# Mutating a nanobody against a bacterial acylphosphatase

The target is an acylphosphatase from Betaproteobacteria; the sequence may be one domain of a larger protein.

Target sequence: MATSERVCRHLSIHGRVQGVWYRESMRQFAESRAITGWVRNRMDGSVEAMVQGAPEAVEAIIRWAHRGPEAAQVDRVDVSAGDGDFPTFEKRTTG

The binder is a nanobody, numbered here sequentially along the chain rather than by an antibody scheme.

Starting nanobody: QVQLQESGGGLVQAGGSLRLSCAASGTISSIDSMGWYRQAPGKERELVAGITIKGGTIYADSVKSRFTISRDNAKNTVYLQMNSLKPEDTAVYYCAAEARGGYNQEYWGQGTQVTVSS

Predicted complex (target, then binder):
Amino acid sequence: MATSERVCRHLSIHGRVQGVWYRESMRQFAESRAITGWVRNRMDGSVEAMVQGAPEAVEAIIRWAHRGPEAAQVDRVDVSAGDGDFPTFEKRTTG
Amino acid sequence: QVQLQESGGGLVQAGGSLRLSCAASGTISSIDSMGWYRQAPGKERELVAGITIKGGTIYADSVKSRFTISRDNAKNTVYLQMNSLKPEDTAVYYCAAEARGGYNQEYWGQGTQVTVSS
Repeated sequence: MATSERVCRHLSIHGRVQGVWYRESMRQFAESRAITGWVRNRMDGSVEAMVQGAPEAVEAIIRWAHRGPEAAQVDRVDVSAGDGDFPTFEKRTTG
Repeated sequence: QVQLQESGGGLVQAGGSLRLSCAASGTISSIDSMGWYRQAPGKERELVAGITIKGGTIYADSVKSRFTISRDNAKNTVYLQMNSLKPEDTAVYYCAAEARGGYNQEYWGQGTQVTVSS
């Protein structure tokens, strides 16, 4: 049986990742790959995201997250299991 | 508090050019990047171009090579040079700023209409 498997991953993204359009760049990438979830800035300077979609799409956005937009300097991406069911990909307020 | 004031919008024929300006004032030391979004009738607001305080830029694919964003840090003003305009560029263009840290990290101008006639 061919099943549409969806995975969900939580990302904590560290480095010079705020003020470089990281969130909007991630949203554009997510939309192009049918990924849902969210992204936000954290008060400690990191970016946090939840990414949900087909396994290969989620793998691709995680790979992209290690680079980010051209102006970013990504030092580390901590990936863990995510949860939730998201109909869209949204930018959330800082938390 | 950051205030953003756009100018330079208007009506232009396809193939023409416009230059938008956005001046930032208020607590501008927290701004790390500024840019332009646009919203056409019936569509979601989308990023057009962004520029960081260090000069890094990002462009939507639909405007790449036709639009150029630049920043005058001394004046806290960003510019969007729009060349080879197409009817699909018709939208309200909003200036936006991203601030480092804290709450309410996005600031928006009131928007300026750009209309490109065919």

Structures and binding effects alike come from computation, so they are best read as reasonable guesses, not laboratory results. Each mutant was compared with the reference, meaning the best design up to that point, and replaced it only if it was predicted to be better.

## G50->N

G50 opens CDR2. In the reference, here the starting nanobody, it made only slight contact with W21, a tryptophan in a target loop. The mutation gave this position a larger, polar side chain.

The N50 mutant was inferior by the score, so glycine stayed. The model did not place N50 reliably against the target, which leaves no new contact to interpret. A likely reason is size: asparagine needs room that glycine leaves free beside the bulky W21.

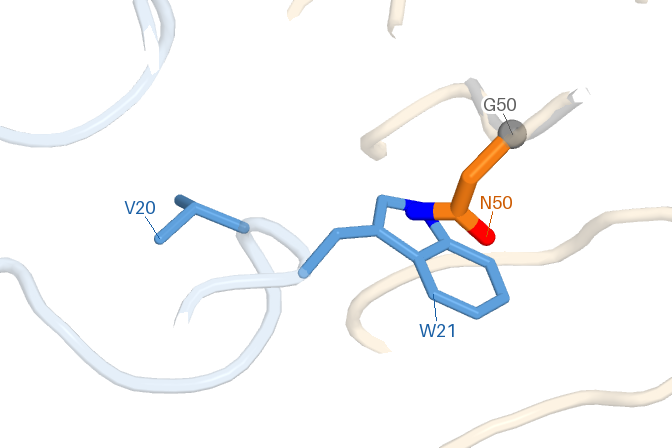
Close-up of G50->N, with the mutant laid onto the earlier design's pose and target residues V20 and W21 drawn; the old side chain is gray, the new one orange and the target's residues blue. Each close-up shows one of several predicted models, with close polar atoms joined by dashes; the text follows the consensus of the predictions, so the two can differ.

## Y103->V

Y103 is in CDR3, where its ring packed against M43 in a target loop. The mutation replaced a large aromatic residue with a small, branched, apolar one.

The predicted effect was neutral, and the reference kept its tyrosine. V103 only grazed M43, as expected of a shorter side chain. Since losing most of that contact cost nothing noticeable, the Y103 ring probably contributed little to predicted binding in this background.

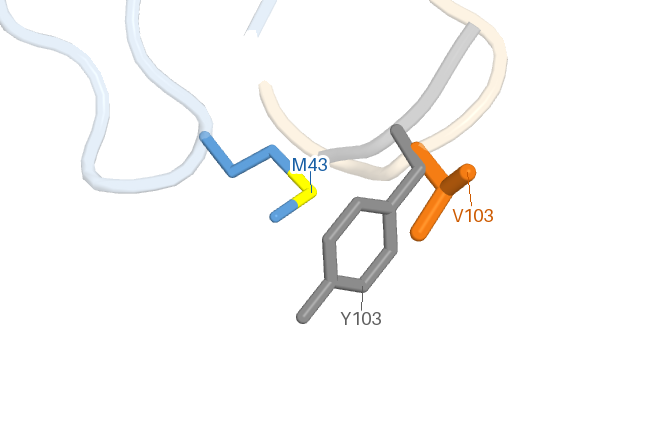
Close-up of Y103->V, with the old binder laid onto the new pose and target residue M43 drawn.

## Q105->E

Q105, also in CDR3, hydrogen-bonded to two target residues, N41 on a strand and T94 in a loop, and packed against T94 as well. Glutamate has nearly the same shape, but carries a negative charge in place of the neutral amide.

The mutant was predicted to bind more weakly, and Q105 was retained. E105 had no dependable placement at the interface. An amide can both donate and accept hydrogen bonds, whereas a charged carboxylate can only accept them, so the likely problem is chemistry rather than size.

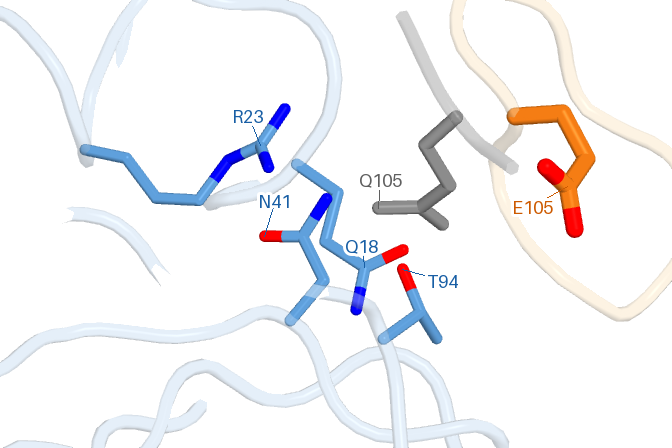
Close-up of Q105->E, with target residues Q18, R23, N41 and T94 drawn.

## N104->I

N104 lies between the two CDR3 positions just described, yet had no lasting contact with the target. The mutation exchanged its polar amide for a branched, apolar side chain.

By the score this mutant was superior, and it became the new reference. I104 packed against Q18 in a target loop, and its backbone hydrogen-bonded to the same residue. Elsewhere, I58 extended its packing to E24 and Q28 on a target helix, and the backbone of Y59 gained a hydrogen bond to Q28. One bond disappeared, between Y37 and K91. The gain probably reflects an apolar side chain finding a surface to pack on where asparagine had none.

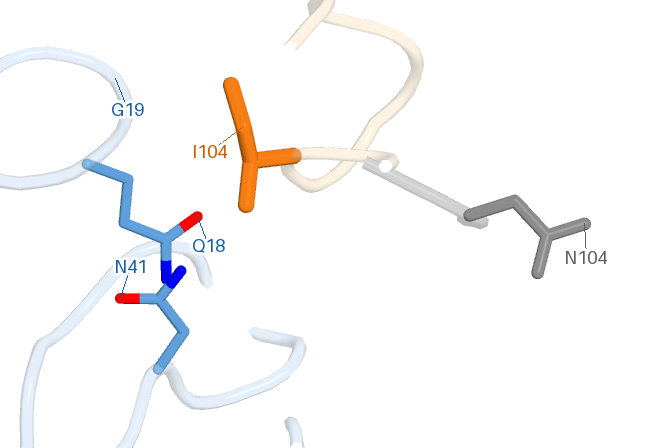
Close-up of N104->I, with the old binder laid onto the new pose and target residues Q18, G19 and N41 drawn.

## S33->A

S33 sits in CDR1 and packed against W21. The mutation removed its hydroxyl group and changed little else.

The modelled interaction became weaker, so the serine stayed. A33 still packed against W21, and E98 in CDR3 now touched that tryptophan too. The listed contacts therefore do not explain the loss. The missing hydroxyl is the obvious suspect, but no hydrogen bond from it to the target had been seen in the reference.

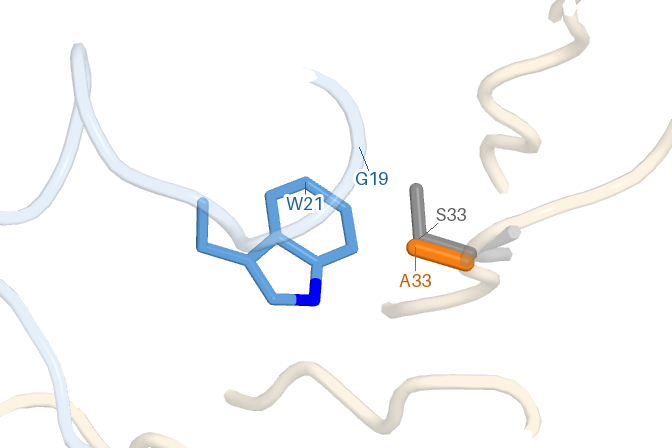
Close-up of S33->A, with target residues G19 and W21 drawn.

## T52->V

T52, in CDR2, packed against V20 in the same target loop as W21. Valine is almost identical in shape to threonine, with a methyl group in place of the hydroxyl.

This mutant was predicted to bind more tightly, and V52 was carried forward along with I104. V52 kept its contact with V20 and added A71, a small residue in another target loop. The hydrogen bond between Y37 and K91 also returned. Both of V52's neighbors are apolar, so the benefit plausibly comes from replacing a polar group with one that suits them better.

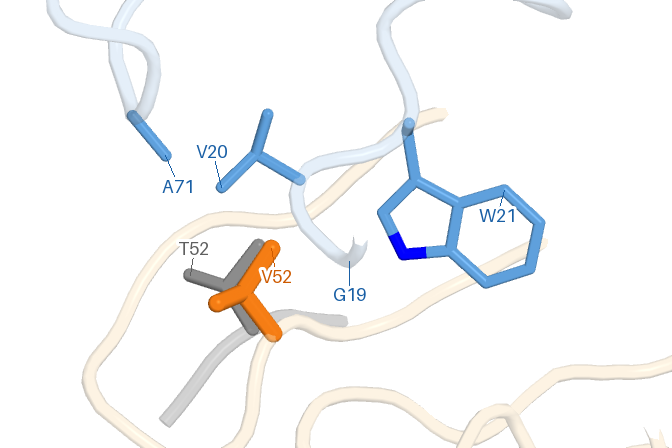
Close-up of T52->V, with target residues G19, V20, W21 and A71 drawn.

## G56->T

G56 is in the CDR2 loop and made no stable contact with the target. The mutation added a branched, partly polar side chain.

The predicted effect was negative, and the reference was unchanged. T56 did reach the target, packing against E70 and A71, but the backbone hydrogen bond from I51 to W21 was lost. One reading is that the added bulk disturbed CDR2 enough to cost more than the new contacts returned. A new contact is not automatically a gain.

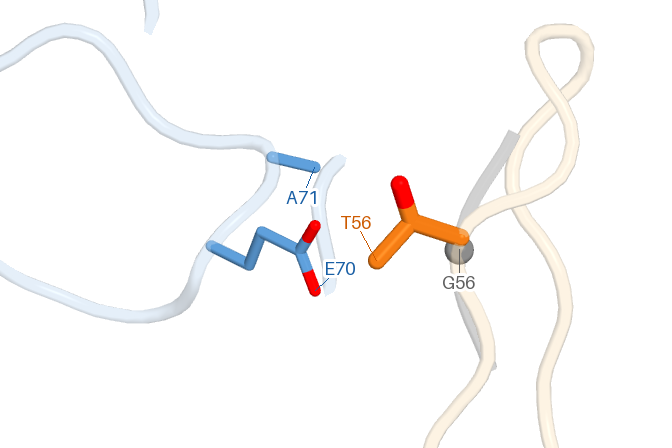
Close-up of G56->T, with target residues E70 and A71 drawn.

## S33->W

This mutation returned to S33, the CDR1 serine packed against W21, and tried the largest side chain available.

The modelled interaction was far weaker, and serine was kept again. W33 could not be placed with any confidence. An indole is much larger than a serine side chain, so crowding against W21 is the likely cause. Alanine, which is small, had also lost ground here, though less severely, so size cannot be the only thing that matters at this position.

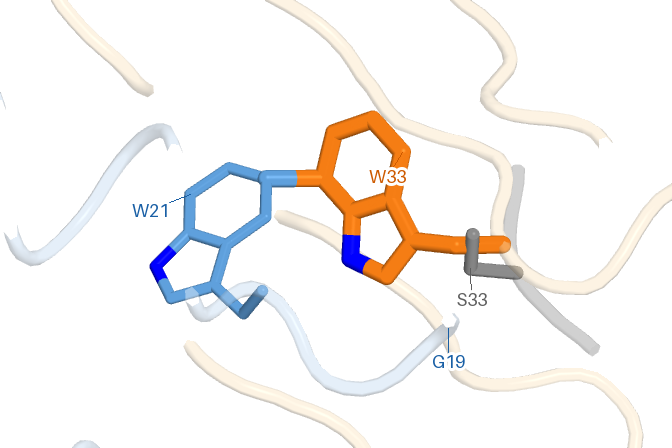
Close-up of S33->W, with target residues G19 and W21 drawn.

## I58->S

I58 lies toward the end of CDR2. In the reference it packed against W21 and against E24, S25 and Q28 on the neighboring helix, a broad set of contacts for one side chain. Serine is smaller and polar.

The mutant was inferior by a wide margin, and I58 remained. No reliable contact was modelled for S58. The simplest explanation is that serine offers too little apolar surface to replace what isoleucine had covered.

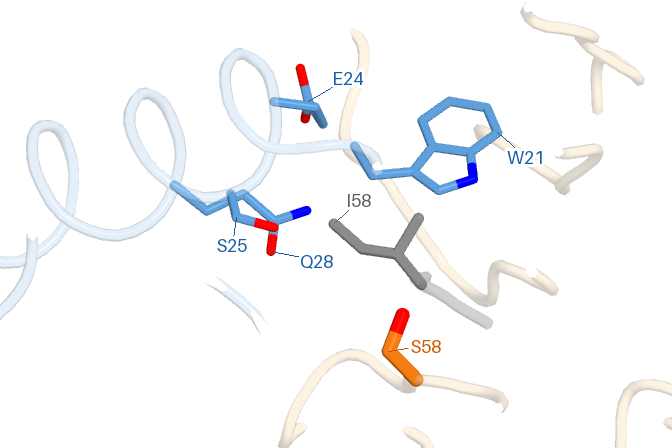
Close-up of I58->S, with target residues W21, E24, S25 and Q28 drawn.

## Y59->W

Y59, next to I58, touched the target through its backbone, which hydrogen-bonded to Q28. The mutation exchanged one large aromatic side chain for another.

By the score, the mutant and the reference were practically level, so Y59 stayed. W59 had only a marginal contact with Q28, while E98 gained a hydrogen bond to N41 and Y103 packed against T94. Those gains may have offset the loss. The near-tie also fits a position whose side chain was not itself gripping the target.

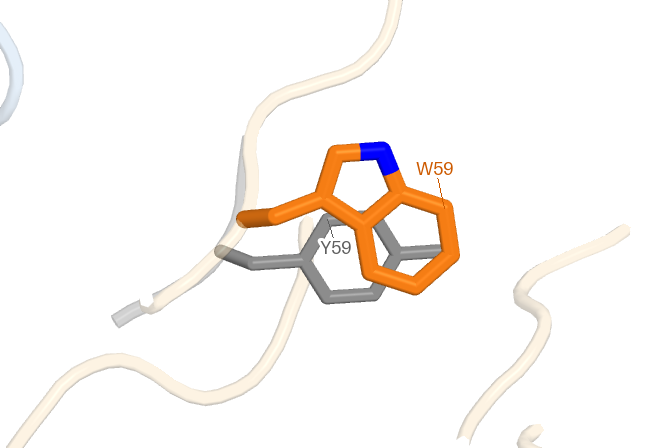
Close-up of Y59->W, in which no target residue is close enough to be drawn.

## Q105->E, with I104 and V52 present

The same mutation was made again, now in a changed background. In this reference Q105 no longer had a stable contact with the target.

The predicted effect was strongly negative, and glutamine was retained. E105 made no stable contact either, so the position itself does not show why. The damage appeared nearby: I58 lost its packing on E24 and Q28, and Y59 lost its backbone bond to Q28, although the backbone of I104 gained one to T94. Glutamate adds a negative charge beside E106, which may disturb this part of CDR3, but that is only a tentative explanation.

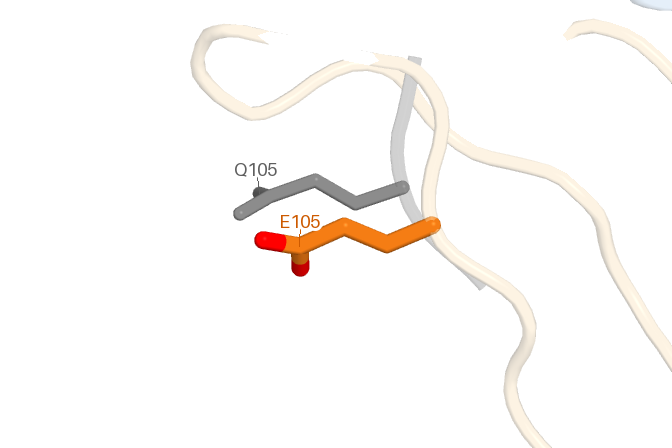
Close-up of Q105->E in the newer background, in which no target residue is close enough to be drawn.

## I58->H

I58 still packed against W21, E24, S25 and Q28. Histidine is larger than serine and has a ring, but that ring is polar.

The mutant was predicted to bind much more weakly, and isoleucine stayed. H58 kept only faint contact with S25 and Q28. Y37 and L47 picked up new contacts with the helix, but D32 lost G19, and the backbone bonds from I51 to W21 and from Y59 to Q28 disappeared. As with serine, the likely fault is polarity where isoleucine had provided apolar packing; a larger side chain did not rescue it.

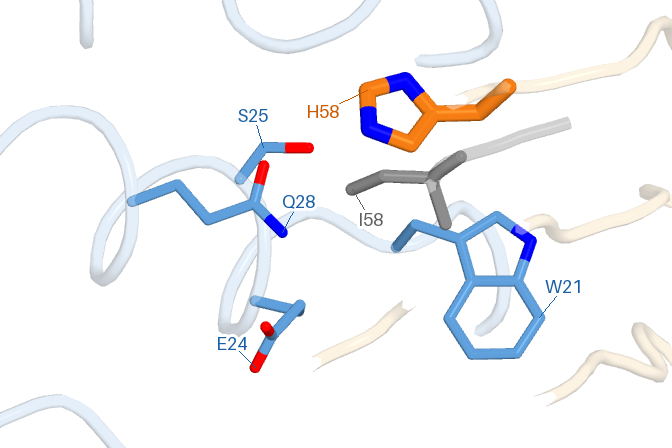
Close-up of I58->H, with target residues W21, E24, S25 and Q28 drawn.

## Y103->S

Y103 was still packed against M43. This time the replacement was small and polar, where valine had been small and apolar.

The S103 mutant was inferior by the score, so tyrosine was kept. Serine was still modelled against M43, and the contact list alone does not account for the drop. Since valine had been tolerated, although in the starting background, a reasonable inference is that M43 prefers an apolar or aromatic partner to a small polar one.

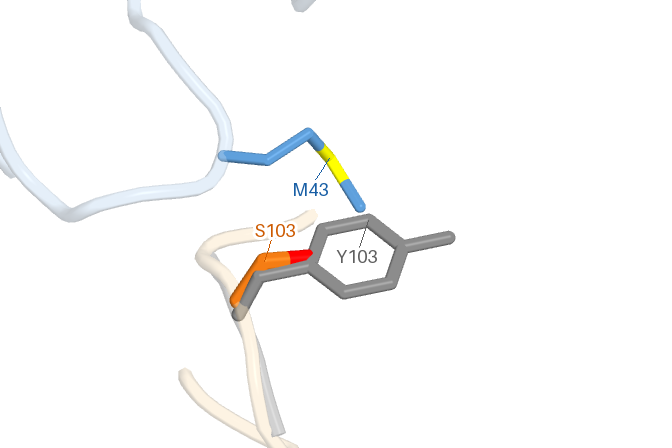
Close-up of Y103->S, with target residue M43 drawn.

## E98->R

E98 stands at the start of CDR3. Its side chain hydrogen-bonded to the backbone of G19 and formed a salt bridge with R23 on the target helix. The mutation reversed its charge.

The modelled interaction weakened greatly, and E98 stayed. R98 had no trustworthy placement. The likely reason is electrostatic: a positive side chain cannot form a salt bridge with R23 and would tend to repel it.

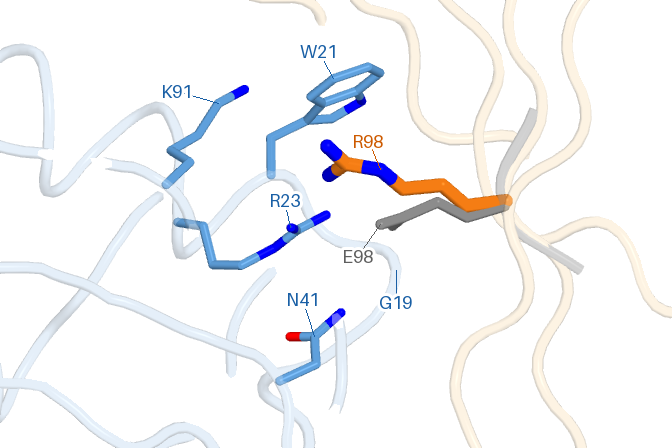
Close-up of E98->R, with the mutant laid onto the earlier design's pose and target residues G19, W21, R23, N41 and K91 drawn.

## M34->Y

M34 is in CDR1, beside S33, and only brushed W21. The mutation replaced a flexible, apolar side chain with a bulkier aromatic one.

The predicted effect was severely negative, leaving the reference as it was. Y34 touched W21 no more than M34 had. I104 gained a backbone bond to Q18 and packing on G19, while Y37 lost its bond to K91. These changes are too mixed to explain so large a drop; the greater bulk of tyrosine may have strained the surrounding CDR1, but the contacts do not prove it.

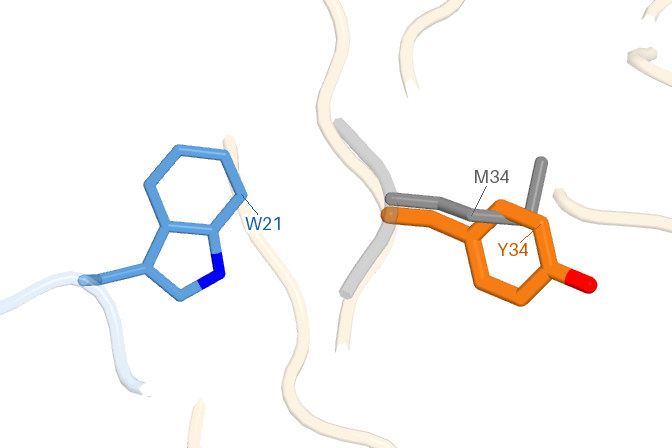
Close-up of M34->Y, with target residue W21 drawn.

## I51->V

I51, in CDR2, hydrogen-bonded to W21 through its backbone. Valine is one methylene group shorter and equally apolar.

The score barely distinguished this mutant from the reference, which kept I51. V51 preserved the backbone bond, and E98 gained a hydrogen bond to N41. A backbone contact need not depend on the exact side chain, which probably explains why so conservative a change was tolerated.

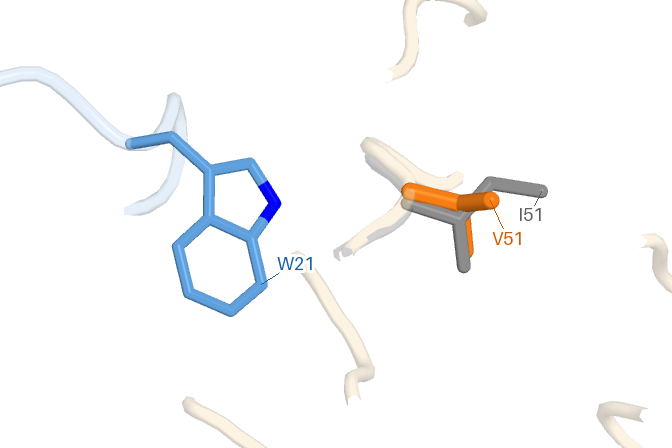
Close-up of I51->V, with target residue W21 drawn.

## G35->V

G35 closes CDR1 and had only a light contact with W21. The mutation put a branched side chain where there had been none.

This mutant was predicted to bind more weakly, and glycine stayed. V35 packed against W21, but the whole binding pose shifted. S33 exchanged its packing on W21 for hydrogen bonds to W21 and the backbone of G19, and Y37 gained E24. In return, L47 lost W21 and Y37 lost K91. The added bulk probably forced this rearrangement, trading established contacts for new ones at a net loss.

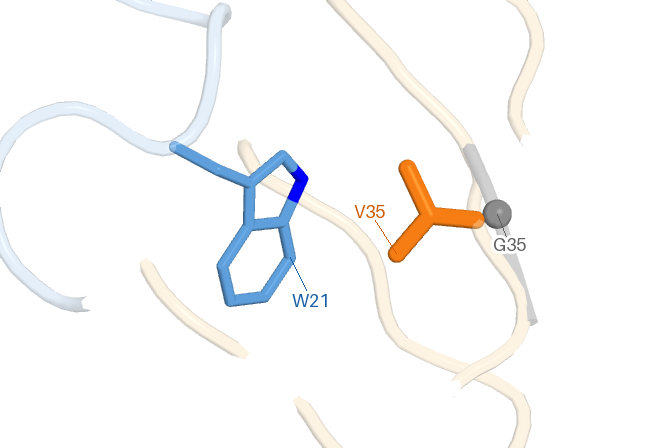
Close-up of G35->V, with the old binder laid onto the new pose and target residue W21 drawn.

## V52->I

V52 packed against V20 and A71. Isoleucine is just as apolar but one methylene group longer.

The mutant was far inferior by the score, and V52 was retained. I52 was not positioned reliably. Since polarity hardly changed, size is the probable issue: the space beside V20 and A71 seems to suit valine and leave little room for more.

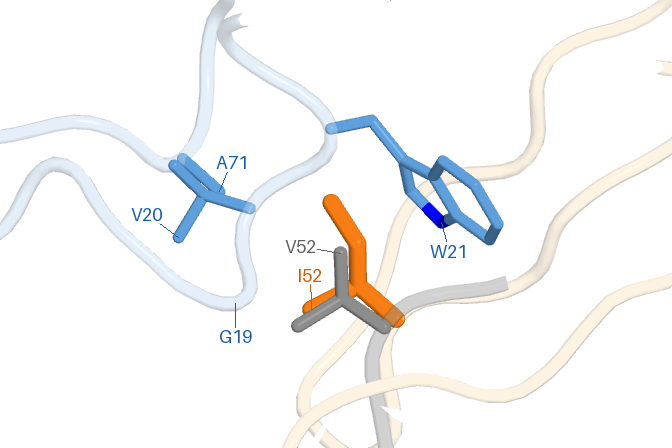
Close-up of V52->I, with target residues G19, V20, W21 and A71 drawn.

## E98->W

E98 still held the backbone of G19 and the charged end of R23. Tryptophan is large, aromatic and uncharged.

Predicted binding fell sharply, and the glutamate stayed. W98 packed against W21, S33 hydrogen-bonded to the backbone of G19, and I104 gained contacts with Q18 and G19. Even so, the salt bridge between E106 and R23 was lost along with that of E98. Taken with the arginine result, this suggests that a negative charge is needed here and that aromatic packing does not replace it.

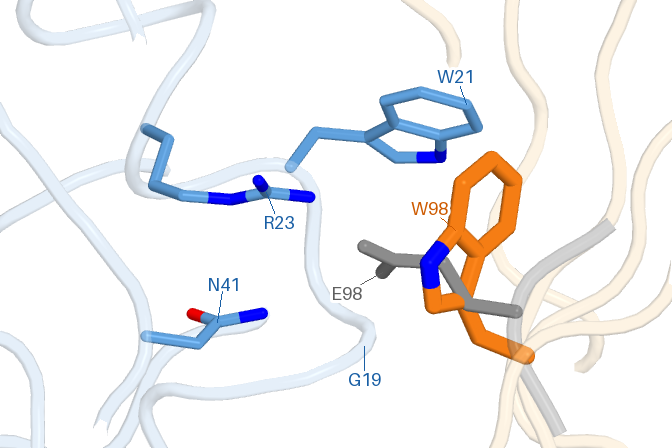
Close-up of E98->W, with target residues G19, W21, R23 and N41 drawn.

## The best design

The best design carries two mutations, N104->I and T52->V, and is predicted to bind far more tightly than the starting nanobody. The interface itself is modelled with only moderate confidence.

Final nanobody: QVQLQESGGGLVQAGGSLRLSCAASGTISSIDSMGWYRQAPGKERELVAGIVIKGGTIYADSVKSRFTISRDNAKNTVYLQMNSLKPEDTAVYYCAAEARGGYIQEYWGQGTQVTVSS

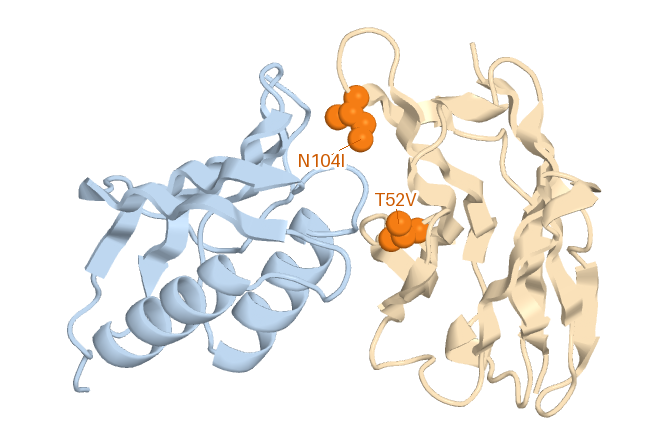
The whole final complex, with the target pale blue, the binder pale orange and the side chains that differ from the start shown as orange spheres.

## What this target wants from a binder

The predictions favor a binder that surrounds W21 with close-fitting residues and answers R23 with negative charge. I58 is the clearest apolar anchor, reaching from W21 across to E24, S25 and Q28; serine and histidine both failed badly there. Position 52 favors a compact apolar side chain against V20 and A71: valine surpassed threonine, while isoleucine was much worse. At position 104, isoleucine improved on asparagine, and in the final model it packs against Q18 and N41.

Position 98 favors glutamate, which pairs with R23 and holds the backbone of G19; neither arginine nor tryptophan could stand in for it. E106 also pairs with R23 and is worth keeping, though it was never mutated. Position 105 favors neutral glutamine over glutamate in both backgrounds, so more negative charge is not always better.

Near W21, the predictions advise against added bulk. G50, G35 and M34 all lost out to larger residues, and S33 was better than both alanine and tryptophan, though the reason for alanine's loss is unclear. G56 in CDR2 also favored staying small. Position 103 is more forgiving: valine matched tyrosine in the starting background, while serine was worse in the later one. I51->V and Y59->W changed little, which makes those positions reasonable places for conservative variation. Finally, K54 sits near R16, a target residue of like charge; a neutral or negative side chain there is an untested idea, not a lesson from these mutants.